Designing a minibinder against the HigA antitoxin

The target is a HigA family addiction module antitoxin from Enterobacteriaceae.

Target sequence: MTQTDLATHTGWTRKHVIQLCRARVPVTVDSAFILAAATRTDPEYWLGLQSAVDLWDAEYDEALRSRLGQVRPLAA

Starting binder sequence: SDDEEIRKQLMEIIISAMAKQVKAAIEKRPSPKSPTTRRILKQMLENFEELAEESDEEGSEDAKEAIKLLKKYLKKQ

This is the structural model for those sequences.
């Protein structure tokens, strides 16, 4: 079984599959549901993995940190 | 059946790819200190453990390595 076989089964291009495997494109909600359908898993498994990577990346994003320093919490 | 075998092979390919992403991320990043990020990473670890239990193939070995590295990484304070 190859990445080409995954592309055929999901309807994605081979390039898109390769980019997902190399983390060059994020796992979207649509992609998570397609992966879950193909593997008979829950889409939240795939979204959860992507969410963790995104939060991890955000902790090291200096542009985001600078912008967050300008955000003032609203009063309760 | 043929459909079940195809599903298992797709699972192995995807799990191996995701495990490689986690491994690379761990090697190049300091430990997360945010409680929210740590909680999400612990959930990712639990998801990997569940997926690894469903597979006994070569992809499961990649997942087991990623689980081990992630556990070690999360113990860093």
């Amino acid at each position: 079984m190859t990445q080409t076989d995954l592309a055929t089964h999901t309807g994605w291009t081979r390039k898109h599959v390769i980019q997902l495997c190399r983390a060059r494109v994020p796992v979207t909600v649509d992609s998570a549901f397609i992966l879950a359908a193909a593997t008979r898993t829950d889409p939240e498994y795939w979204l959860g993995l992507q969410s963790a990577v995104d939060l991890w990346d955000a902790e090291y994003d200096e542009a985001l940190r600078s912008r967050l320093g300008q955000v003032r919490p609203l009063a309760a | 059946s043929d459909d079940e075998e195809i599903r298992k092979q797709l699972m192995e390919i995807i799990i191996s790819a995701m495990a490689k992403q986690v491994k690379a991320a761990i090697e190049k990043r300091p430990s997360p200190k945010s409680p929210t990020t740590r909680r999400i990473l612990k959930q990712m670890l639990e998801n990997f453990e569940e997926l690894a239990e469903e597979s006994d193939e070569e992809g499961s070995e990649d997942a087991k390595e990623a689980i081990k590295l992630l556990k070690k990484y999360l113990k860093k304070q």

All structures and binding outcomes here are computed predictions, not measurements.

The starting binder has no reliably modelled pose, so the contacts of its M11 and Y73 are unknown. How does M11A+Y73F alter recognition of the target? Predicted recognition worsens. The pose remains uncertain, leaving no contacts to explain why, and we keep the starting design.

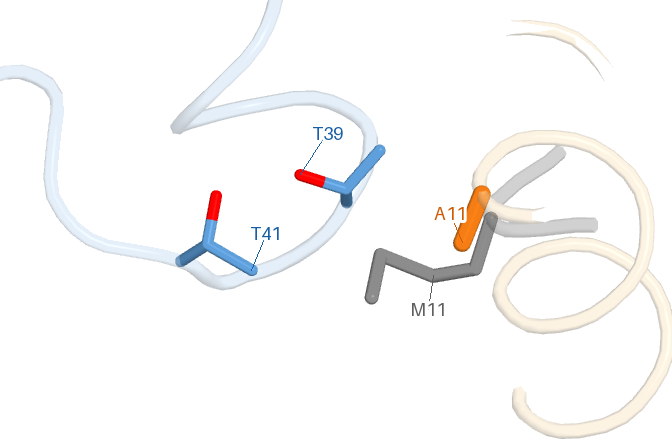
M11A near target T39 and T41, with the old side chain gray, the new one orange and target residues blue. In every panel, a dashed line is a polar contact in that particular model; the text counts only contacts that most of the models share.

Binder K28 and T37 likewise have no known partners. What happens to affinity with K28R+T37S? Predicted affinity rises, making this the best design so far. R28 forms a salt bridge with target D57, and S37 rests against target W56. Either contact might help settle the binder into place.

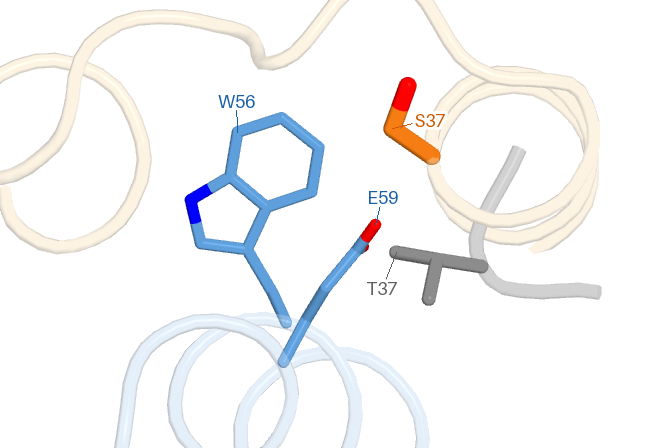
T37S near target W56 and E59, with the old binder laid onto the new pose.

In the binder's first helix, Q21 hydrogen-bonds to target Q50 and the V25 backbone; in its second, E54 grazes target T41. What's the likely effect of Q21K+E54Q? A predicted gain in binding, so both are kept. K21 preserves those bonds and adds packing against target A23, while Q54 brushes target R40 and T41. Binder R7 and M18 gain packing on target R40 and W46, respectively. Lysine's longer chain may help, as may removing a negative charge near target D42.

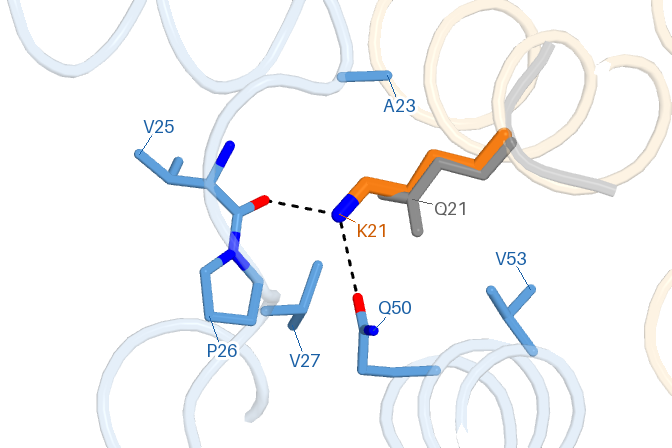
Q21K among target A23, V25 and Q50.

Binder I14 lies against target L35 and W46, while Q54 makes only those light contacts. Would I14Y+Q54L mature affinity? No, it erodes predicted affinity and is dropped. Y14 additionally reaches target W12 and L20, and L54 meets target T41 and Y45, but binder R7, A17 and M18 lose contacts. The bulky tyrosine may push the first helix out of position.

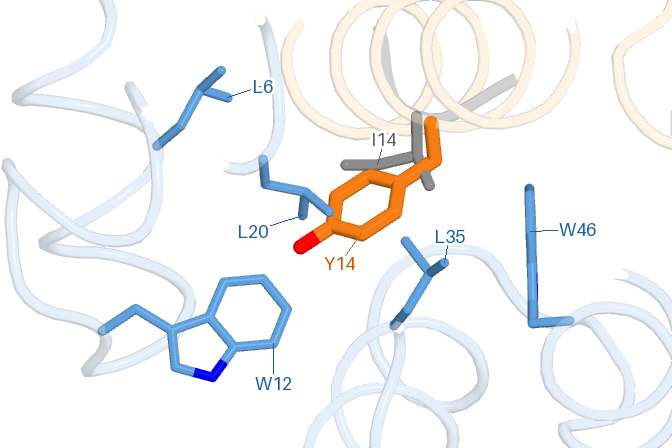
I14Y among target W12, L20, L35 and W46.

In the binder's loop, R29 leans on target Y60, and the backbone of S31 hydrogen-bonds to that same tyrosine. Does R29G+S31K reduce affinity? No, predicted affinity stays about the same, and the pair is not adopted. Both new residues only skim Y60, suggesting that the earlier contacts contribute little.

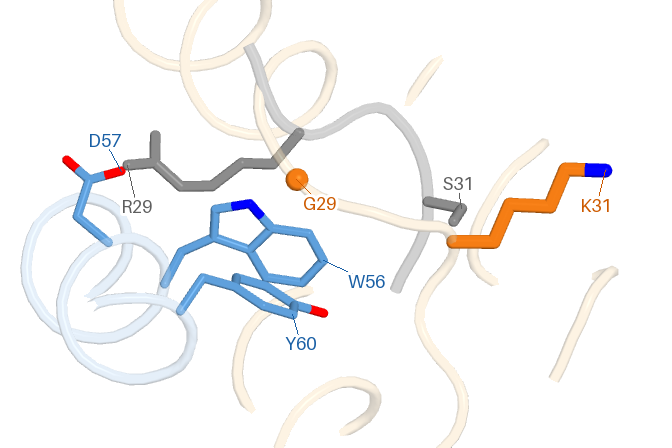
R29G+S31K near target W56, D57 and Y60.

Binder A25 hydrogen-bonds through its backbone to target W56, I40 contacts target A52, L55 and W56, and F48 touches target L49. How does A25Q+I40L+F48I alter recognition? Modelled recognition worsens, so none is kept. Q25 packs against target W56 and bonds to D57, and I48 retains target L49, but L40 loses W56. Binder M18 also leaves target V27 and W46, and K21 loses its bond to target V25. These losses may outweigh the new contacts.

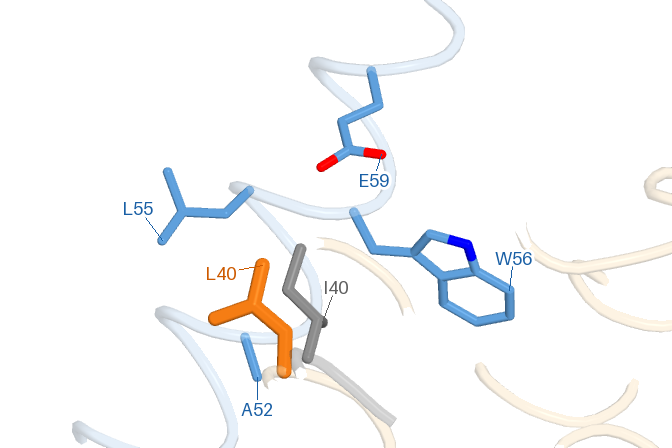
I40L beside target A52, L55 and W56.

Binder I14 still sits against target L35 and W46, and R28 pairs with target D57. What happens to affinity when I14A+R28K is introduced? Computed affinity rises, and both changes carry forward. A14 keeps the same partners, whereas K28 has no lasting contact, so that salt bridge appears dispensable. Together with the tyrosine trial, this suggests that position 14 has little room, although neither trial isolates it.

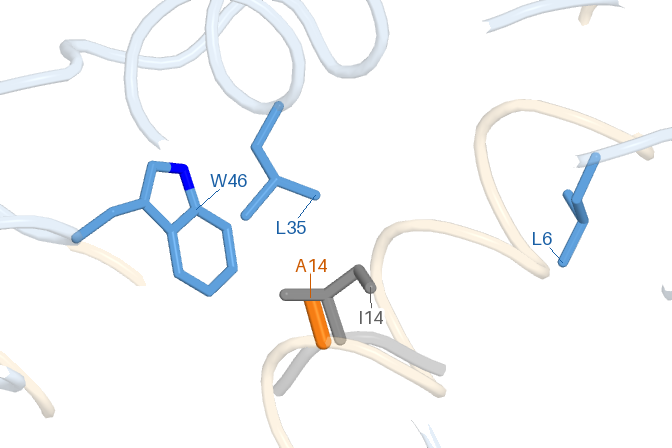
I14A facing target L6, L35 and W46.

Binder P32 rests on target W56, and Q54 now packs against target T41 and Y45 while hydrogen-bonding to D42. What should we expect from P32V+Q54N? No real change in predicted binding, so the best design so far stands. V32 gains packing and a backbone hydrogen bond with target Y60, while the shorter N54 scarcely reaches glutamine's partners. Gain and loss may cancel.

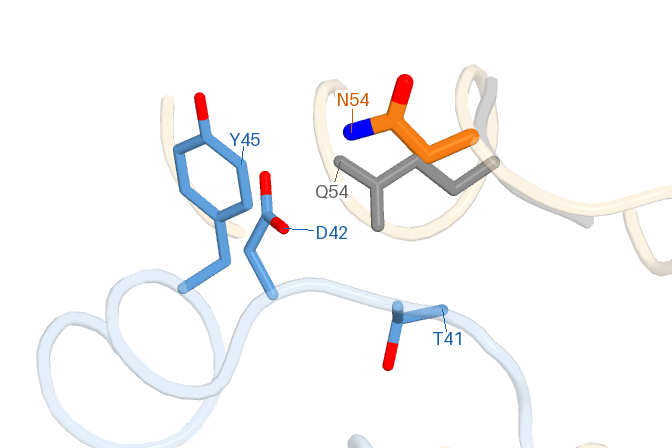
Q54N near target T41, D42 and Y45.

Binder I13 contacts target C21, and L51 nestles among target Y45, W46 and L49. Would I13D+L51I count as affinity maturation? No, predicted affinity falls sharply, and the pair is discarded. D13 hardly reaches C21, I51 loses L49, and binder L10 leaves target L6 and L35. A carboxylate is probably costly beside this nonpolar surface, and isoleucine's branching may fit less well at 51.

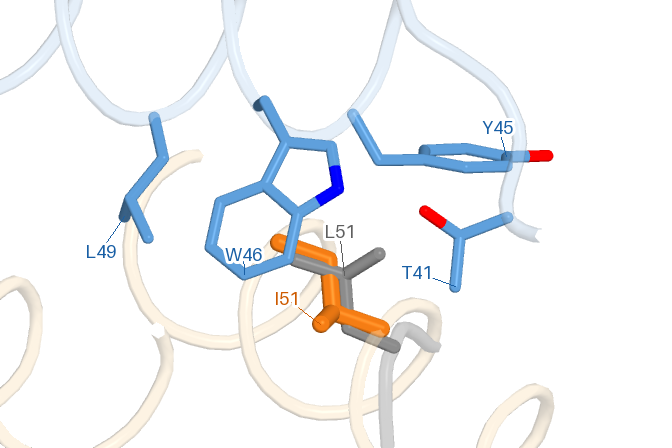
L51I among target Y45, W46 and L49.

Binder R7 lies against target T39, and S34 hydrogen-bonds to target E59. Does R7Q+S34D reduce affinity? Yes, predicted affinity drops, and neither is kept. Q7 adds a bond to the target's T39 backbone and packing on R40, but D34 has no stable partner. Repulsion between aspartate and target E59 is a plausible cause.

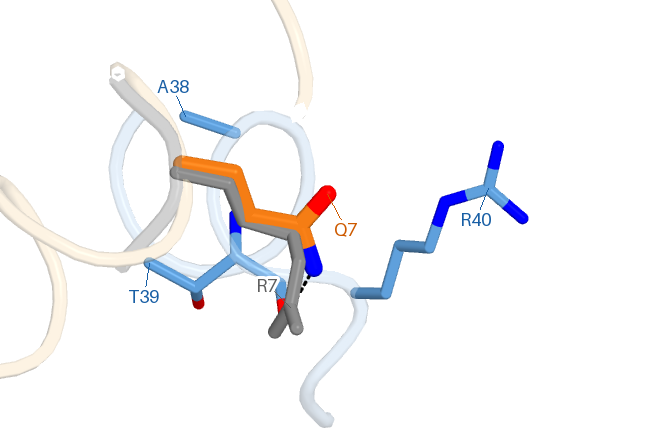
R7Q beside target A38, T39 and R40.

Binder L10 contacts target L6, L35 and T39; M11 contacts target T39, T41 and W46; and A25 has its backbone bond to target W56. How does L10F+M11L+A25E affect recognition? It is predicted to worsen, so we set these aside. Those contacts all survive, and F10 adds target A38, but E25 sits close to the target's negatively charged D57. That repulsion may contribute, along with binder I15 leaving target W46 and K21 losing its bond to target V25.

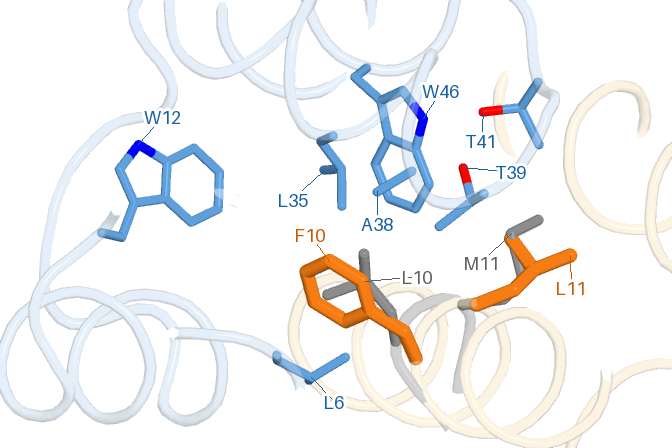
L10F+M11L among target L6, L35, A38, T39 and W46.

Binder K33 has no persistent contact, while E50 lies against target Y45. What happens to affinity with K33W+E50I? Predicted affinity holds steady, and the best design so far is unchanged. W33 finds no partner either, and I50 still meets Y45. Extra hydrophobicity seems to offer little at these positions.

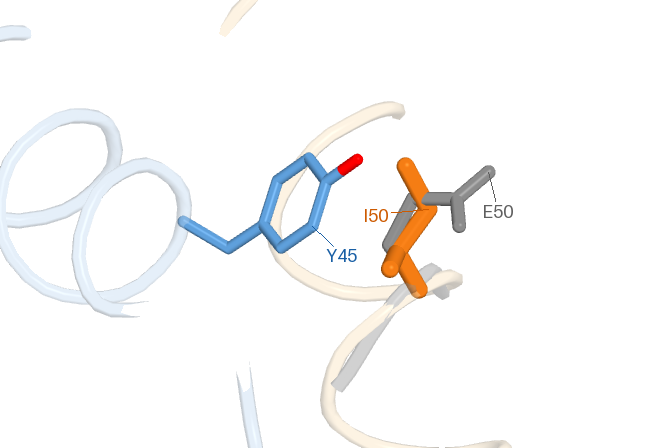
E50I beside target Y45.

Binder A17 lightly touches target L20, C21 and A23, and E50 again starts against target Y45. What's the likely effect of A17Q+E50R? A predicted loss in binding, so both are dropped. Yet Q17 packs more extensively and hydrogen-bonds to the target backbone at C21 and A23, while R50 retains Y45. The contacts do not explain this result.

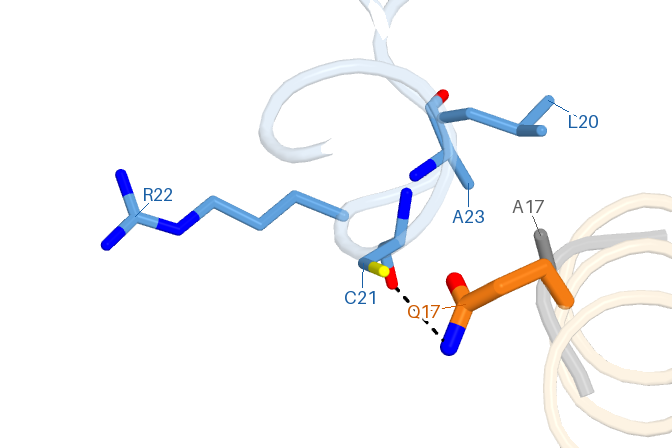
A17Q near target C21, R22 and A23.

Binder M18 packs against target W46, L49 and Q50, while K21 touches target A23 and bonds to V25 and Q50. Would M18N+K21I mature affinity? No, computed affinity erodes severely, and the pair is rejected. The binder can no longer be placed reliably. Asparagine probably gives up hydrophobic packing, and isoleucine cannot make lysine's side-chain hydrogen bonds; either loss could be decisive.

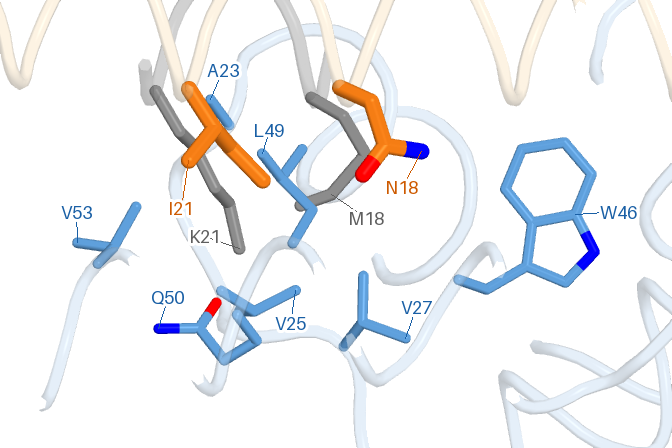
M18N+K21I among target V25, W46, L49 and Q50.

Binder A25 bonds through its backbone to target W56, and S31 now only grazes target Y60. Does A25F+S31Q reduce affinity? Yes, the predicted reduction is large, and neither is kept. F25 presses against target V53 and D57, while Q31 still only brushes Y60. Binder L10 loses target L35 and T39, and M18 loses target W46, suggesting that the large ring displaces the first helix.

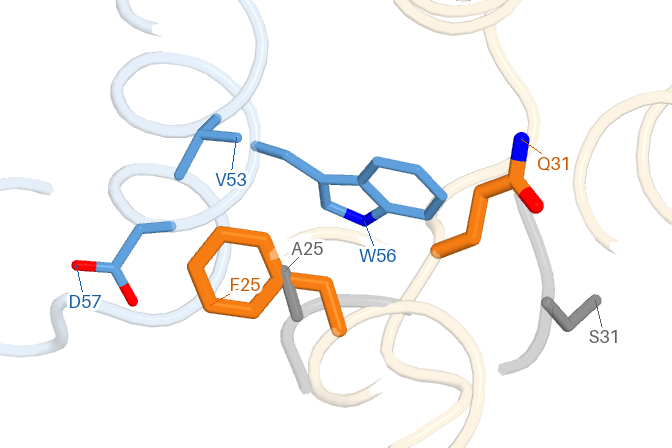
A25F+S31Q with target V53, W56 and D57.

Binder K21 holds its contacts with target A23, V25 and Q50, and L41 rests on target W56. How does K21V+L41W alter recognition? Predicted recognition becomes far worse, and both are discarded. No dependable pose emerges. This again points to a need for hydrogen bonding at 21, although tryptophan at 41 could also crowd the interface.

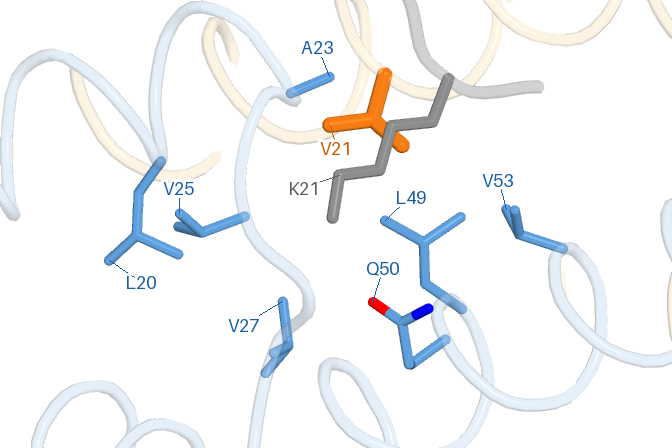
K21V near target A23, V25 and Q50.

Binder I26 just reaches target W56, while M44 lies across target A52, V53 and W56. What happens to affinity with I26M+M44Q? Modelled affinity falls, so neither carries forward. M26 packs against W56, but Q44 shifts toward target G48 and L49, bonding to the latter's backbone and leaving V53 and W56. A polar amide may be a poor substitute for methionine on this hydrophobic patch.

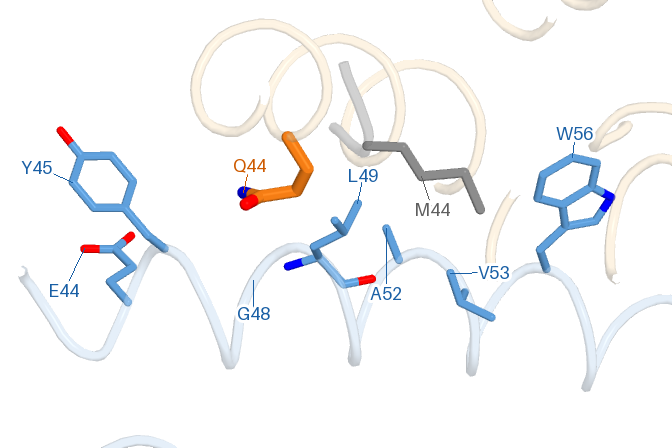
M44Q among target G48, L49, A52, V53 and W56.

Binder I6 touches target H9, L10 contacts target L6, L35 and T39, and N47 meets target Y45, G48 and L49. What's the likely effect of I6V+L10I+N47T? No real change in predicted binding, and the best design so far stays. V6 keeps H9, I10 trades target L35 for H9 and A38, and T47 loses only G48. These modest substitutions seem to preserve enough packing.

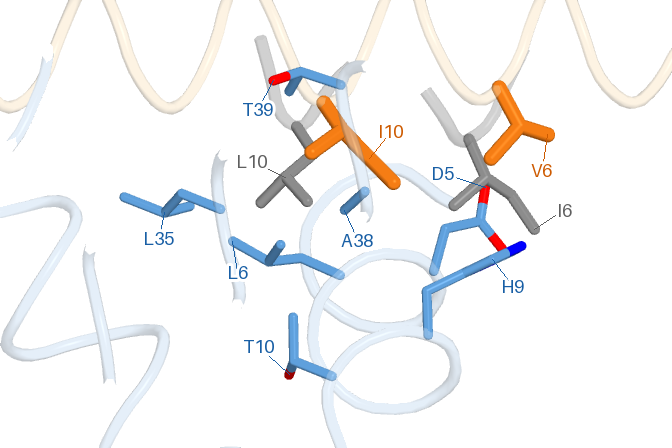
I6V+L10I near target L6, H9, A38 and T39.

Binder M11 contacts target T39, T41 and W46, I13 touches target C21, and S34 bonds to target E59. Would M11A+I13M+S34T mature affinity? Yes, predicted affinity improves, and all three are kept. M13 spans target L6, L20 and C21, while A11 retains only T39 and T34 barely reaches E59. Binder A17 and K20 also engage target C21. Methionine's flexible reach may suit this nonpolar patch, and alanine may let the helix settle. However, M11A was also part of the unfavorable first trial, and no single change can take the credit.

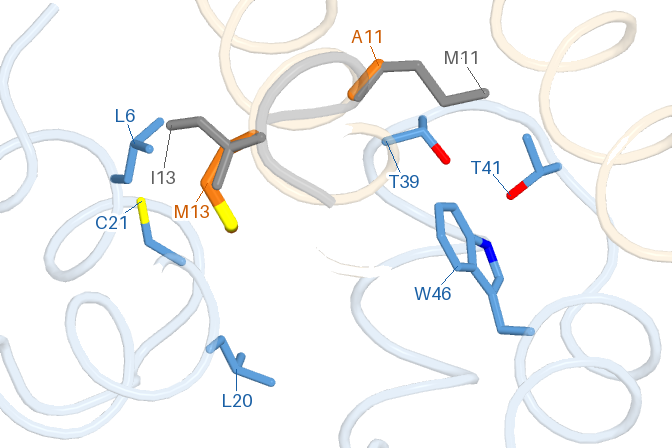
M11A+I13M among target L6, L20, C21, T39 and W46.

This design is the overall best, with a confidently modelled interface and far better predicted binding than the start. It carries M11A+I13M+I14A+Q21K+S34T+T37S+E54Q, with position 28 back to lysine.

Final binder sequence: SDDEEIRKQLAEMAISAMAKKVKAAIEKRPSPKTPTSRRILKQMLENFEELAEQSDEEGSEDAKEAIKLLKKYLKKQ

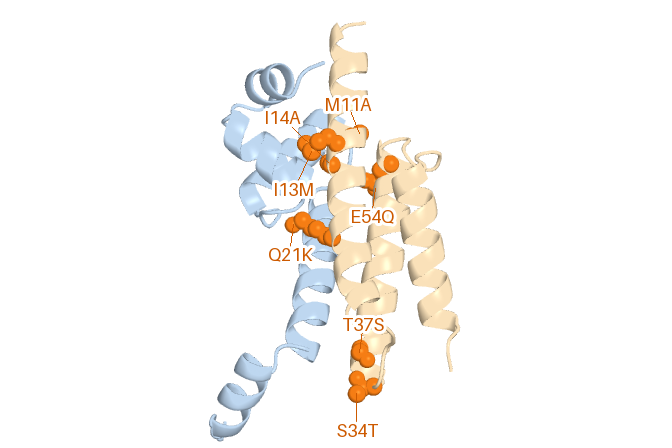
The final complex, with the target pale blue, the binder pale orange and side chains that differ from the start as orange spheres.

What, then, does this target want from a binder? The predictions favor two helices presenting well-fitted, largely nonpolar faces. On the first, they favor an aliphatic residue at 10 and methionine at 13 against the target patch formed by L6, L20, C21 and L35, with small residues at 11 and 14. Methionine at 18 covers target W46 and L49, while lysine at 21 donates hydrogen bonds to target Q50 and the V25 backbone. On the second helix, hydrophobic I40, L41, M44 and L51 follow the target surface from W56 to Y45, and Q54 adds hydrogen bonds to target D42. The binder's loop from 29 to 33 appears more tolerant.

The predictions disfavor aromatic bulk at binder positions 14, 25 and perhaps 41, acidic residues at 13, 25 and 34, polar replacements for the methionines at 18 and 44, and branched hydrophobic residues at 21. Because the changes come in groups, each preference is an inference. Across the trials, preserving the fit of both helices appears to matter more than adding a contact at any one position.